The target, a tetratricopeptide repeat group 5 domain-containing protein from an unclassified Streptomyces (possibly one domain of it): MTTDVTPELAEAIQRGYERRDRADMAPTIAYFEALLAEHPDHPVLVYEVGGAYDTAGQEETARGHYERALALGLDGDVLRRCLCQYASTLRWLGELDESLVVLDRARREFPDSDSVRVFRALTLNDAQRSDEAVAELLTVVTVHAEATDLGRWAAGLRGLAQWLAEGRPD

The starting design, a 64-residue minibinder: PRKGYLERYAEMKERNGRPPPSATDIAIEALAAAVALDVFGPPGVELSDFDSVDELLEFVFGDR

Structure prediction before any mutation:
Amino acid sequence: MTTDVTPELAEAIQRGYERRDRADMAPTIAYFEALLAEHPDHPVLVYEVGGAYDTAGQEETARGHYERALALGLDGDVLRRCLCQYASTLRWLGELDESLVVLDRARREFPDSDSVRVFRALTLNDAQRSDEAVAELLTVVTVHAEATDLGRWAAGLRGLAQWLAEGRPD
Amino acid sequence: PRKGYLERYAEMKERNGRPPPSATDIAIEALAAAVALDVFGPPGVELSDFDSVDELLEFVFGDR
Repeated sequence: MTTDVTPELAEAIQRGYERRDRADMAPTIAYFEALLAEHPDHPVLVYEVGGAYDTAGQEETARGHYERALALGLDGDVLRRCLCQYASTLRWLGELDESLVVLDRARREFPDSDSVRVFRALTLNDAQRSDEAVAELLTVVTVHAEATDLGRWAAGLRGLAQWLAEGRPD
Repeated sequence: PRKGYLERYAEMKERNGRPPPSATDIAIEALAAAVALDVFGPPGVELSDFDSVDELLEFVFGDR
């Protein structure tokens, strides 16, 4: 069993997003649920249904769908997105330790992902680990600062990020 | 009417038994959103396109 998305399925998913109204997610939820019914247990569609509930503000329902999609198997960019969204939903549900466990997996599987760092920073700060949150965000900035006039100071900013991540060593 | 991102964030803190967001908490949220927009946001959308921090946060993180 694979997580392959045919061109036809990719177009159907795209149509769901094109018709989405964030102020009224009921039709979008129904659309993706109908699509999932046509492709039972397709992990990408389980993930998409979870995302629709998440945008609707139904975090506990979204959580269940993300957990199921991960159990069914995701890979590639969809896996990265699901891990970030699942960790964010856990954060909003107050499950900060579980959110960080998910983000540690995301970091191992996508070690260069800027989005993983951003979502990790948010949960870290909610967990009262703000030095580490700032370190994550500084790391993202310094990777991209070299193409800007901040590039002159990129090495110093990386050193600051490392110092914060390591607990401000002497 | 829909609540803005910062109001929902404050309600999330309260719901989870935590203090209301500090100015530092909001600054870290805003910085994360600005970094995300600049690094992996859609083409042609700039930080200056937003009239408020709440509008920026809603755009970048409102979907989750």

The site is mostly helical. Binder helix 1 gathers Y5, R8, M12 and N16 around target W92, while its Y9 and K13 engage target D126. Binder helix 2 runs along a largely hydrophobic surface that includes target V118, L122, L137 and V140, joined by F61 from binder helix 3. In the binder's tail, D63 pairs with target R20 and R22.

All structures and effects on binding described here are computed, not measured. Each trial mutates the baseline, the best binder up to that point, and is compared with it.

Q: What does K13Y+R15L do to the starting design?

A: The pair is predicted to be deleterious and is dropped. Tyrosine trades the lysine's salt bridge with target D126 for a hydrogen bond and packing, and leucine loses the arginine's faint contact with target W92. Binder N16 also lets go of target W92 and G94. Losing the charge pair may matter, but neither mutation is tested alone.

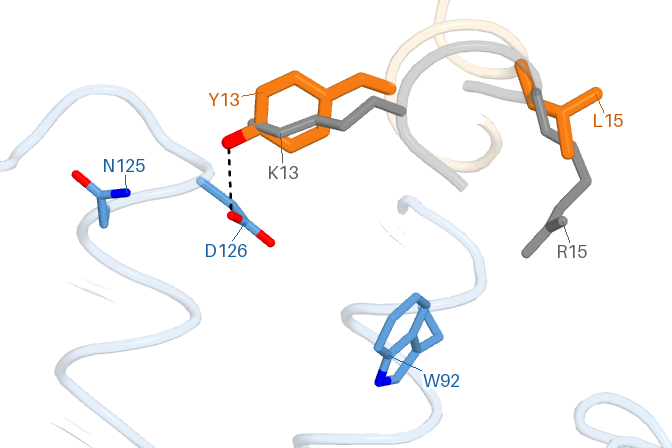
K13Y+R15L near target W92, N125 and D126, with old side chains gray, new ones orange and target residues blue. The close-ups each come from a single predicted structure, whose polar contacts are dashed; some don't hold up in repeat predictions, and the text doesn't count them.

Q: How does R18M, in the loop after helix 1, fare?

A: It is predicted to be neutral, so the baseline stands. Methionine still rests against target L96 but cannot make the arginine's hydrogen bond to the backbone of target G94, which suggests that this bond is dispensable.

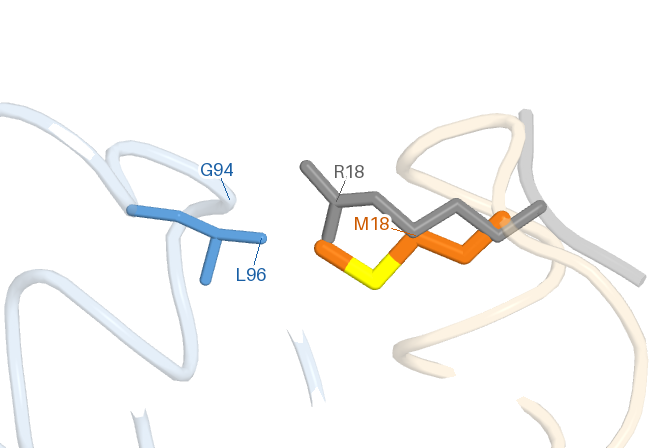
R18M beside target G94 and L96.

Q: What follows from K13R+V35I?

A: This trial is predicted to be beneficial and becomes the baseline. Arginine preserves the salt bridge with target D126. On helix 2, valine reaches only target V140, whereas isoleucine, one carbon larger, also meets target L137 and V141. Fuller coverage of this hydrophobic patch is a plausible reason, though the credit cannot be divided between the mutations.

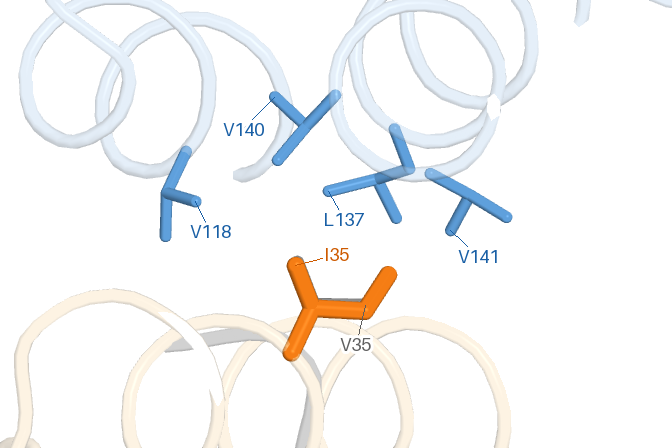
V35I among target V118, L137, V140 and V141.

Q: What is the effect of Y5F+N16K, both on helix 1?

A: The predicted effect is strongly deleterious, and neither is kept. Phenylalanine loses the tyrosine's steady contact with target W92. Lysine stays against target G94 and adds packing and a backbone hydrogen bond at target L93. The binder shifts, pulling its R8 off target W92 and its A32 off target L122 and L137, so the new contacts seem to come at the expense of overall fit.

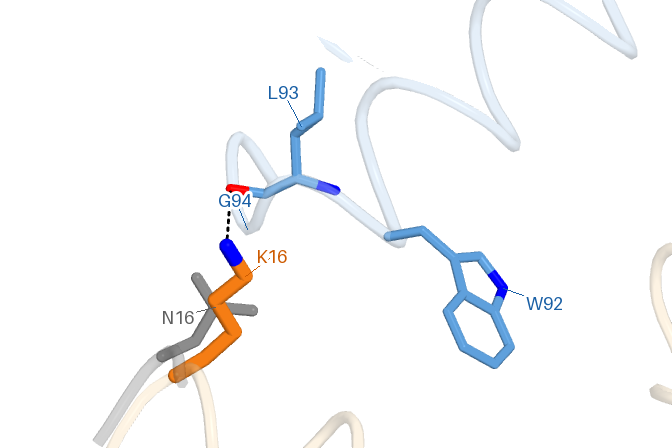
N16K beside target W92, L93 and G94.

Q: How does R18M behave with binder R13 and I35 in place?

A: Again it is predicted to be neutral and is not adopted. Here arginine and methionine both simply lie against target L96, so either aliphatic stretch appears to serve. Binder D63 loses its salt bridge with target R20, with no evident net cost.

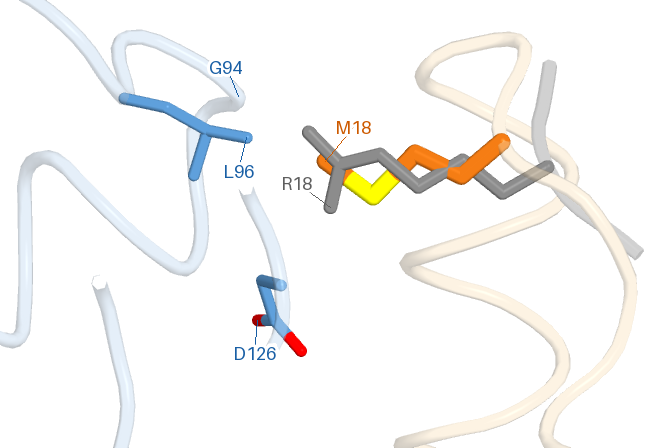
R18M with target G94, L96 and D126.

Q: What happens with E29Q+I35M on helix 2?

A: Together they are predicted to be strongly deleterious, leaving the baseline unchanged. Glutamine gives up the glutamate's salt bridge with target R91 and only grazes that residue and target L122. Methionine meets target L137, V140 and V141, just as isoleucine does. Its flexible chain may fit less well, or the glutamine may be left without a polar partner; the contacts do not settle which.

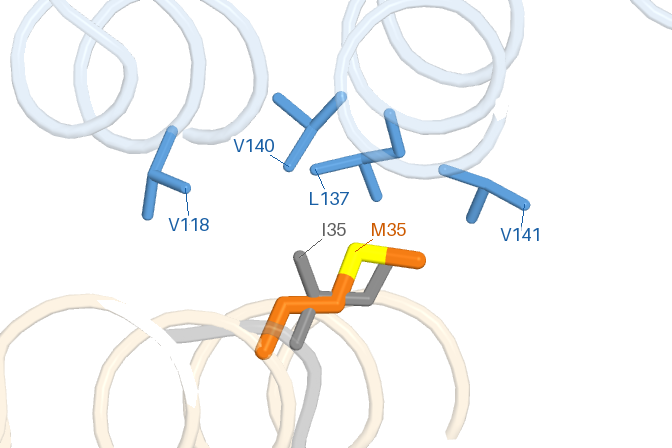
I35M among target V118, L137, V140 and V141.

Q: What comes of M12L+L31W+A32Y+R64H?

A: The set is predicted to be strongly deleterious and is discarded. In the baseline, binder M12 and R64 touch target W92, binder L31 meets target L137, and binder A32 sits against target L122 and L137. The mutant cannot be placed reliably, so its contacts are unknown. Adjacent large aromatics could crowd the face of helix 2, but that is conjecture.

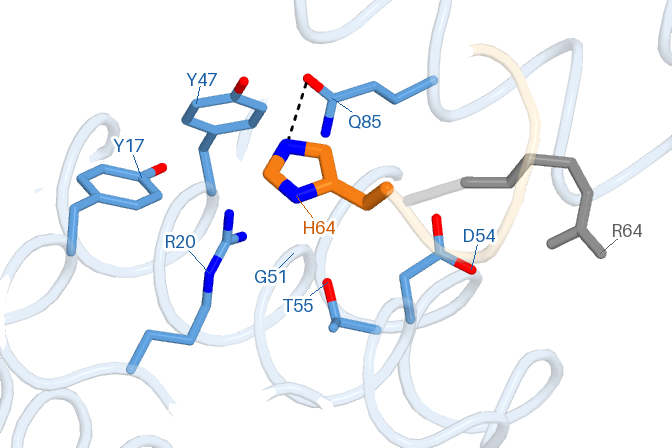
R64H with target Y17, R20, Y47, G51, D54, T55 and Q85.

Q: How does Y5V+V39L compare with the baseline?

A: It is predicted to be strongly deleterious, and the baseline holds. Valine at position 5 loses the tyrosine's contact with target W92. Leucine at 39 retains contact with target D114 and H144, although neighboring binder F40 slips off target V118. Either loss of aromatic packing could contribute.

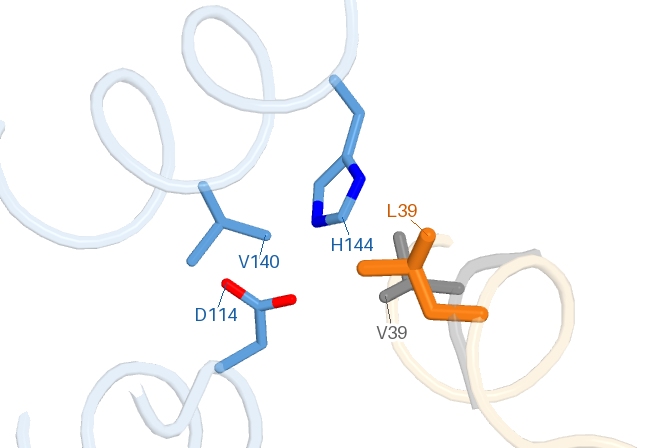
V39L near target D114, V140 and H144.

Q: What does Y5F+A32N do?

A: A strongly deleterious effect is predicted, so both are dropped. Phenylalanine keeps the contact with target W92 this time, and asparagine adds target V118 to the alanine's partners, target L122 and L137. Burying a polar amide among hydrophobic residues may be costly, and the missing tyrosine hydroxyl may matter too.

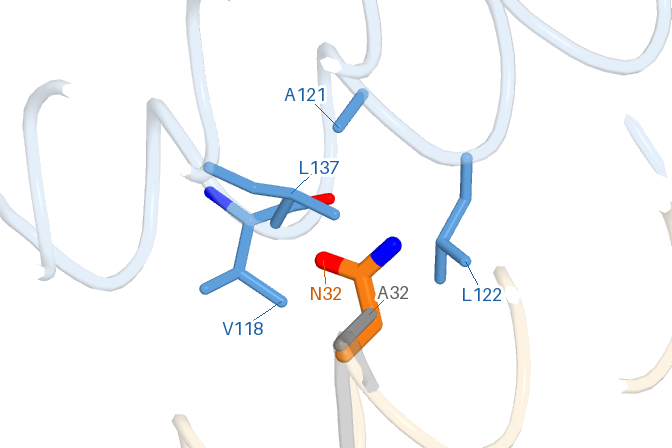
A32N among target V118, A121, L122 and L137.

Q: What is the outcome of Y9I+M12K on helix 1?

A: The pair is predicted to be strongly deleterious and is set aside. Isoleucine leans on target W92 in place of the tyrosine's hydrogen bond to target D126. Lysine, like methionine, touches target W92, but brings a charge that may be unwelcome near target R91. Binder N16 also loses target G94, and binder A32 loses target L122.

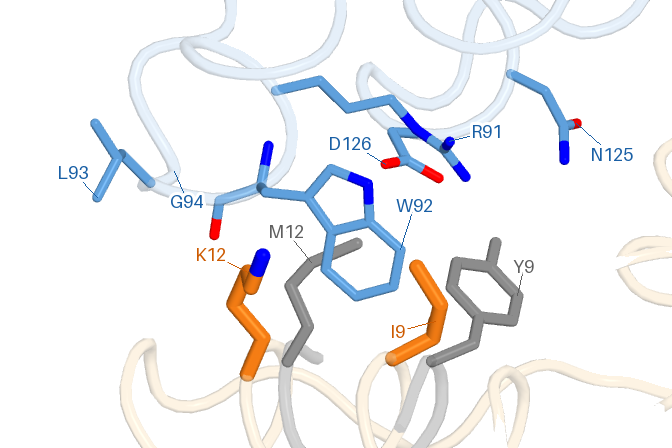
Y9I+M12K with target R91, W92, L93, G94, N125 and D126.

Q: And Y9M+N16L, on the same helix?

A: This combination is predicted to be neutral and is not carried forward. Methionine forfeits the hydrogen bond to target D126 and only brushes target R91 and W92. Leucine extends the asparagine's contact with target G94 to target L93, and binder R15 gains a hydrogen bond to the backbone of target W92. Either the lost bond matters little or the gains offset it.

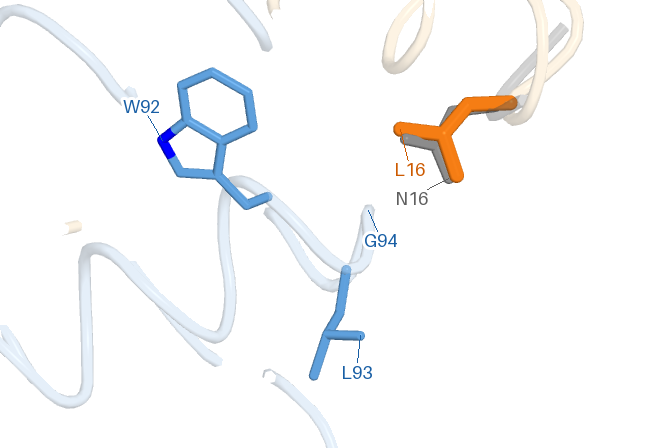
N16L beside target W92, L93 and G94.

Q: What does D63E do in the binder's tail?

A: The prediction is neutral, and aspartate stays. The longer glutamate keeps the packing and salt bridge with target R22 but not the bridge with target R20, which again looks expendable.

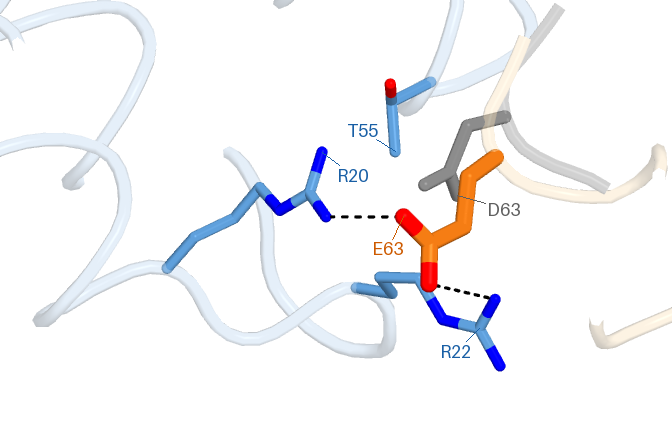
D63E near target R20, R22 and T55.

Q: How does E29L fare on helix 2?

A: It is predicted to be beneficial and joins the baseline. The salt bridge with target R91 disappears, and leucine only skims target L122. Binder N16 regains a hydrogen bond to the backbone of target W92, while binder A32 loses target L122. These contacts do not clearly explain the gain. Perhaps leucine is cheaper to shield from water than glutamate or glutamine, which would also fit the E29Q+I35M result.

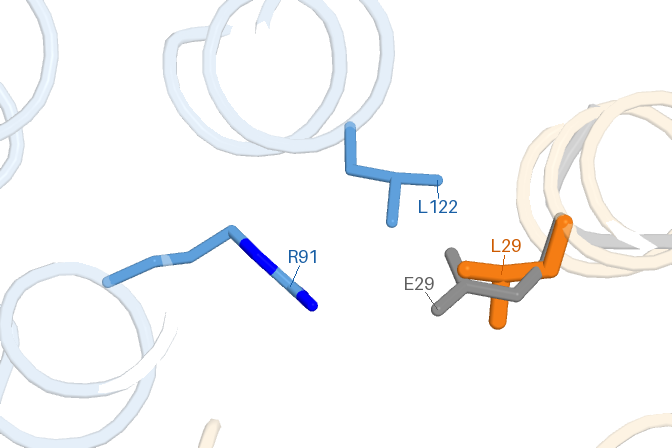
E29L with target R91 and L122.

Q: What results from M12F+R15T+R18Q+F40Y?

A: The group is predicted to be strongly deleterious and is not kept. Phenylalanine adds target R91 to the methionine's contact with target W92, while threonine loses the arginine's light touch on that tryptophan. Glutamine drops the hydrogen bond that binder R18 now makes to the backbone of target D126. Tyrosine at 40 keeps target D114, S115 and V118, and binder N16 loses its hydrogen bond. No single cause can be isolated.

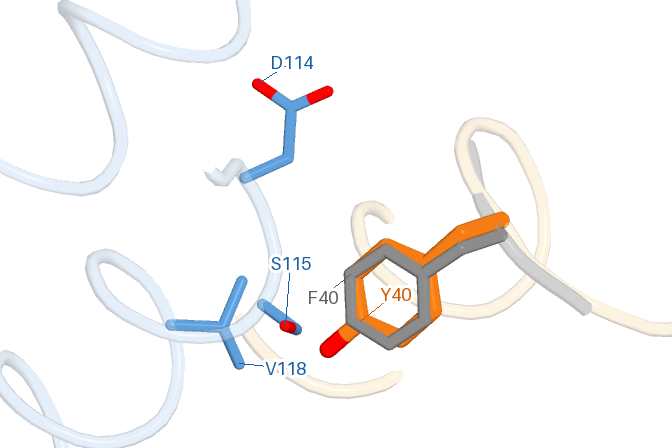
F40Y against target D114, S115 and V118.

Q: What about Y5F+I28V+I35V+F40A?

A: These are predicted to be strongly deleterious, so the baseline remains. Position 5 still touches target W92, but each shortened side chain on helix 2 gives something up. Binder V28 keeps target N125 and loses target V134, binder V35 retains only target V140, and binder A40 falls short of target D114, S115 and V118. Thinner hydrophobic packing is a likely contributor.

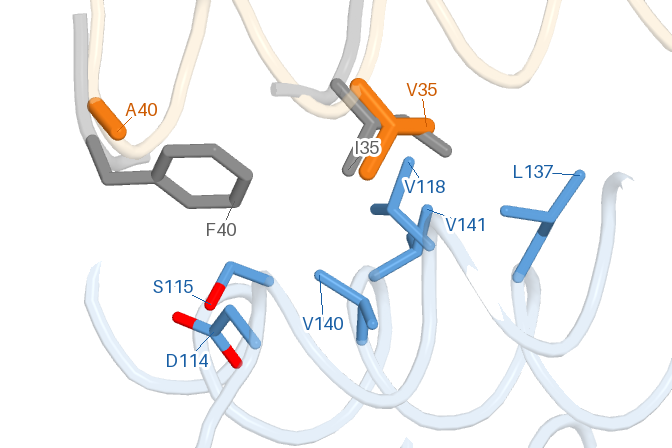
I35V+F40A with target D114, S115, V118, L137, V140 and V141.

Q: What is the effect of Y5N+R15T?

A: It is predicted to be strongly deleterious, and both are discarded. Asparagine hardly reaches target W92, where the tyrosine ring rests, and threonine loses the arginine's marginal contact there. The ring is the likelier loss, although threonine's low helix propensity could also unsettle helix 1.

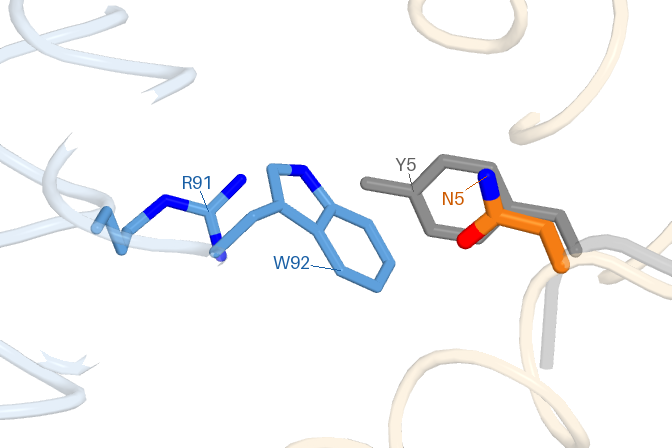
Y5N near target R91 and W92.

Q: How does Y9N fare on its own?

A: The mutation is predicted to be deleterious, so tyrosine stays. Asparagine still hydrogen-bonds to target D126 but no longer packs against it, and binder N16 loses its bond to the backbone of target W92. Given the tolerated methionine and the poor isoleucine result, each with a companion mutation, reach and shape may matter more here than the hydrogen bond.

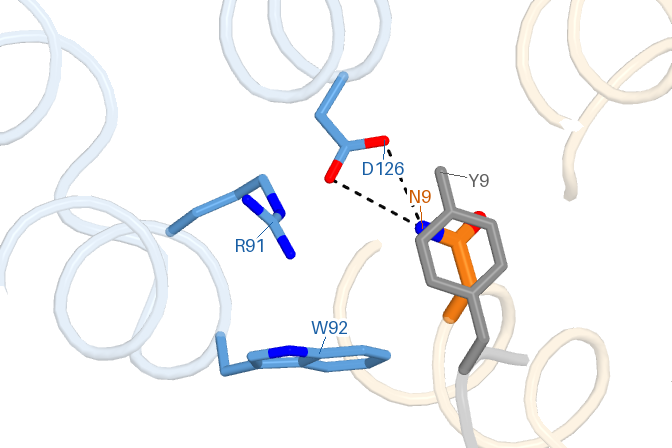
Y9N with target R91, W92 and D126.

Q: What does R18M+D38A+D51E+L57A do?

A: The set is predicted to be beneficial and becomes the baseline. Methionine exchanges the arginine's hydrogen bond to the backbone of target D126 for packing against target L96, and binder D63 gains packing with target R22. Binder positions 38 (helix 2), 51 (a loop) and 57 (helix 3) make no lasting target contact before or after. R18M alone is neutral on earlier baselines, so the gain may involve the binder's own fold or the changed background; the contacts leave it unexplained.

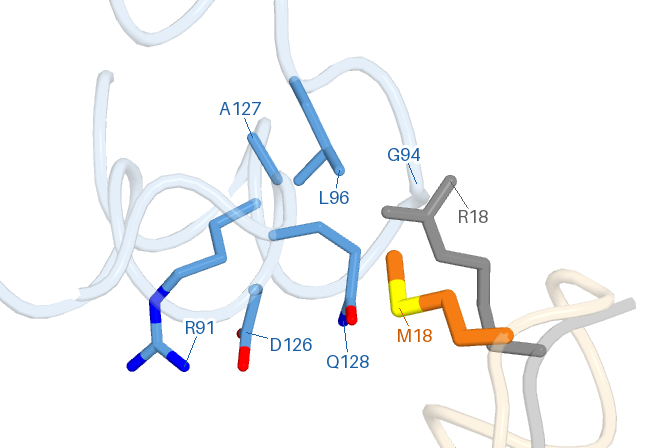
R18M with target R91, G94, L96, D126, A127 and Q128.

The best design carries K13R+R18M+E29L+V35I+D38A+D51E+L57A and is predicted to be far better than the start, with a confidently modelled interface: PRKGYLERYAEMRERNGMPPPSATDIAILALAAAIALAVFGPPGVELSDFESVDELAEFVFGDR

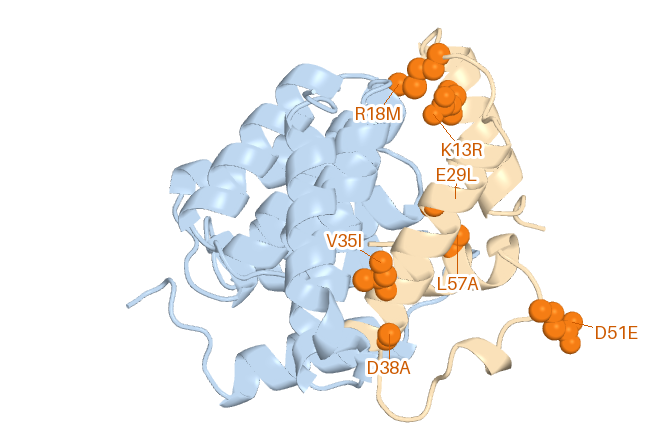
The whole final complex, with the target pale blue, the binder pale orange and side chains that differ from the start as orange spheres.

On binder helix 1, the predictions favor Y5, R8, M12 and N16 around target W92, with a large side chain at 9 and a positive one at 13 facing target D126. Every trial replacing binder Y5 is strongly deleterious in prediction, though none changes it alone. In the following loop, methionine at 18 suits target L96.

On binder helix 2, they favor hydrophobic residues sized to the surface: I28 at target V134, L31 and a small A32 at target L137, I35 across target L137, V140 and V141, and V39 and F40 near target D114. Leucine is preferred to glutamate at 29, despite the lost salt bridge. Binder F61, never varied, covers target V118, F119 and L122. In the tail, either acid at 63 pairs with target R22, and binder R64 ends up bonded to target Y17, Y47, E48 and Q85.

Mostly on the evidence of combined mutations, the predictions argue against removing the charge at binder position 13, placing bulky or polar residues at 32, and shrinking the side chains at 5, 9, 28, 35 and 40.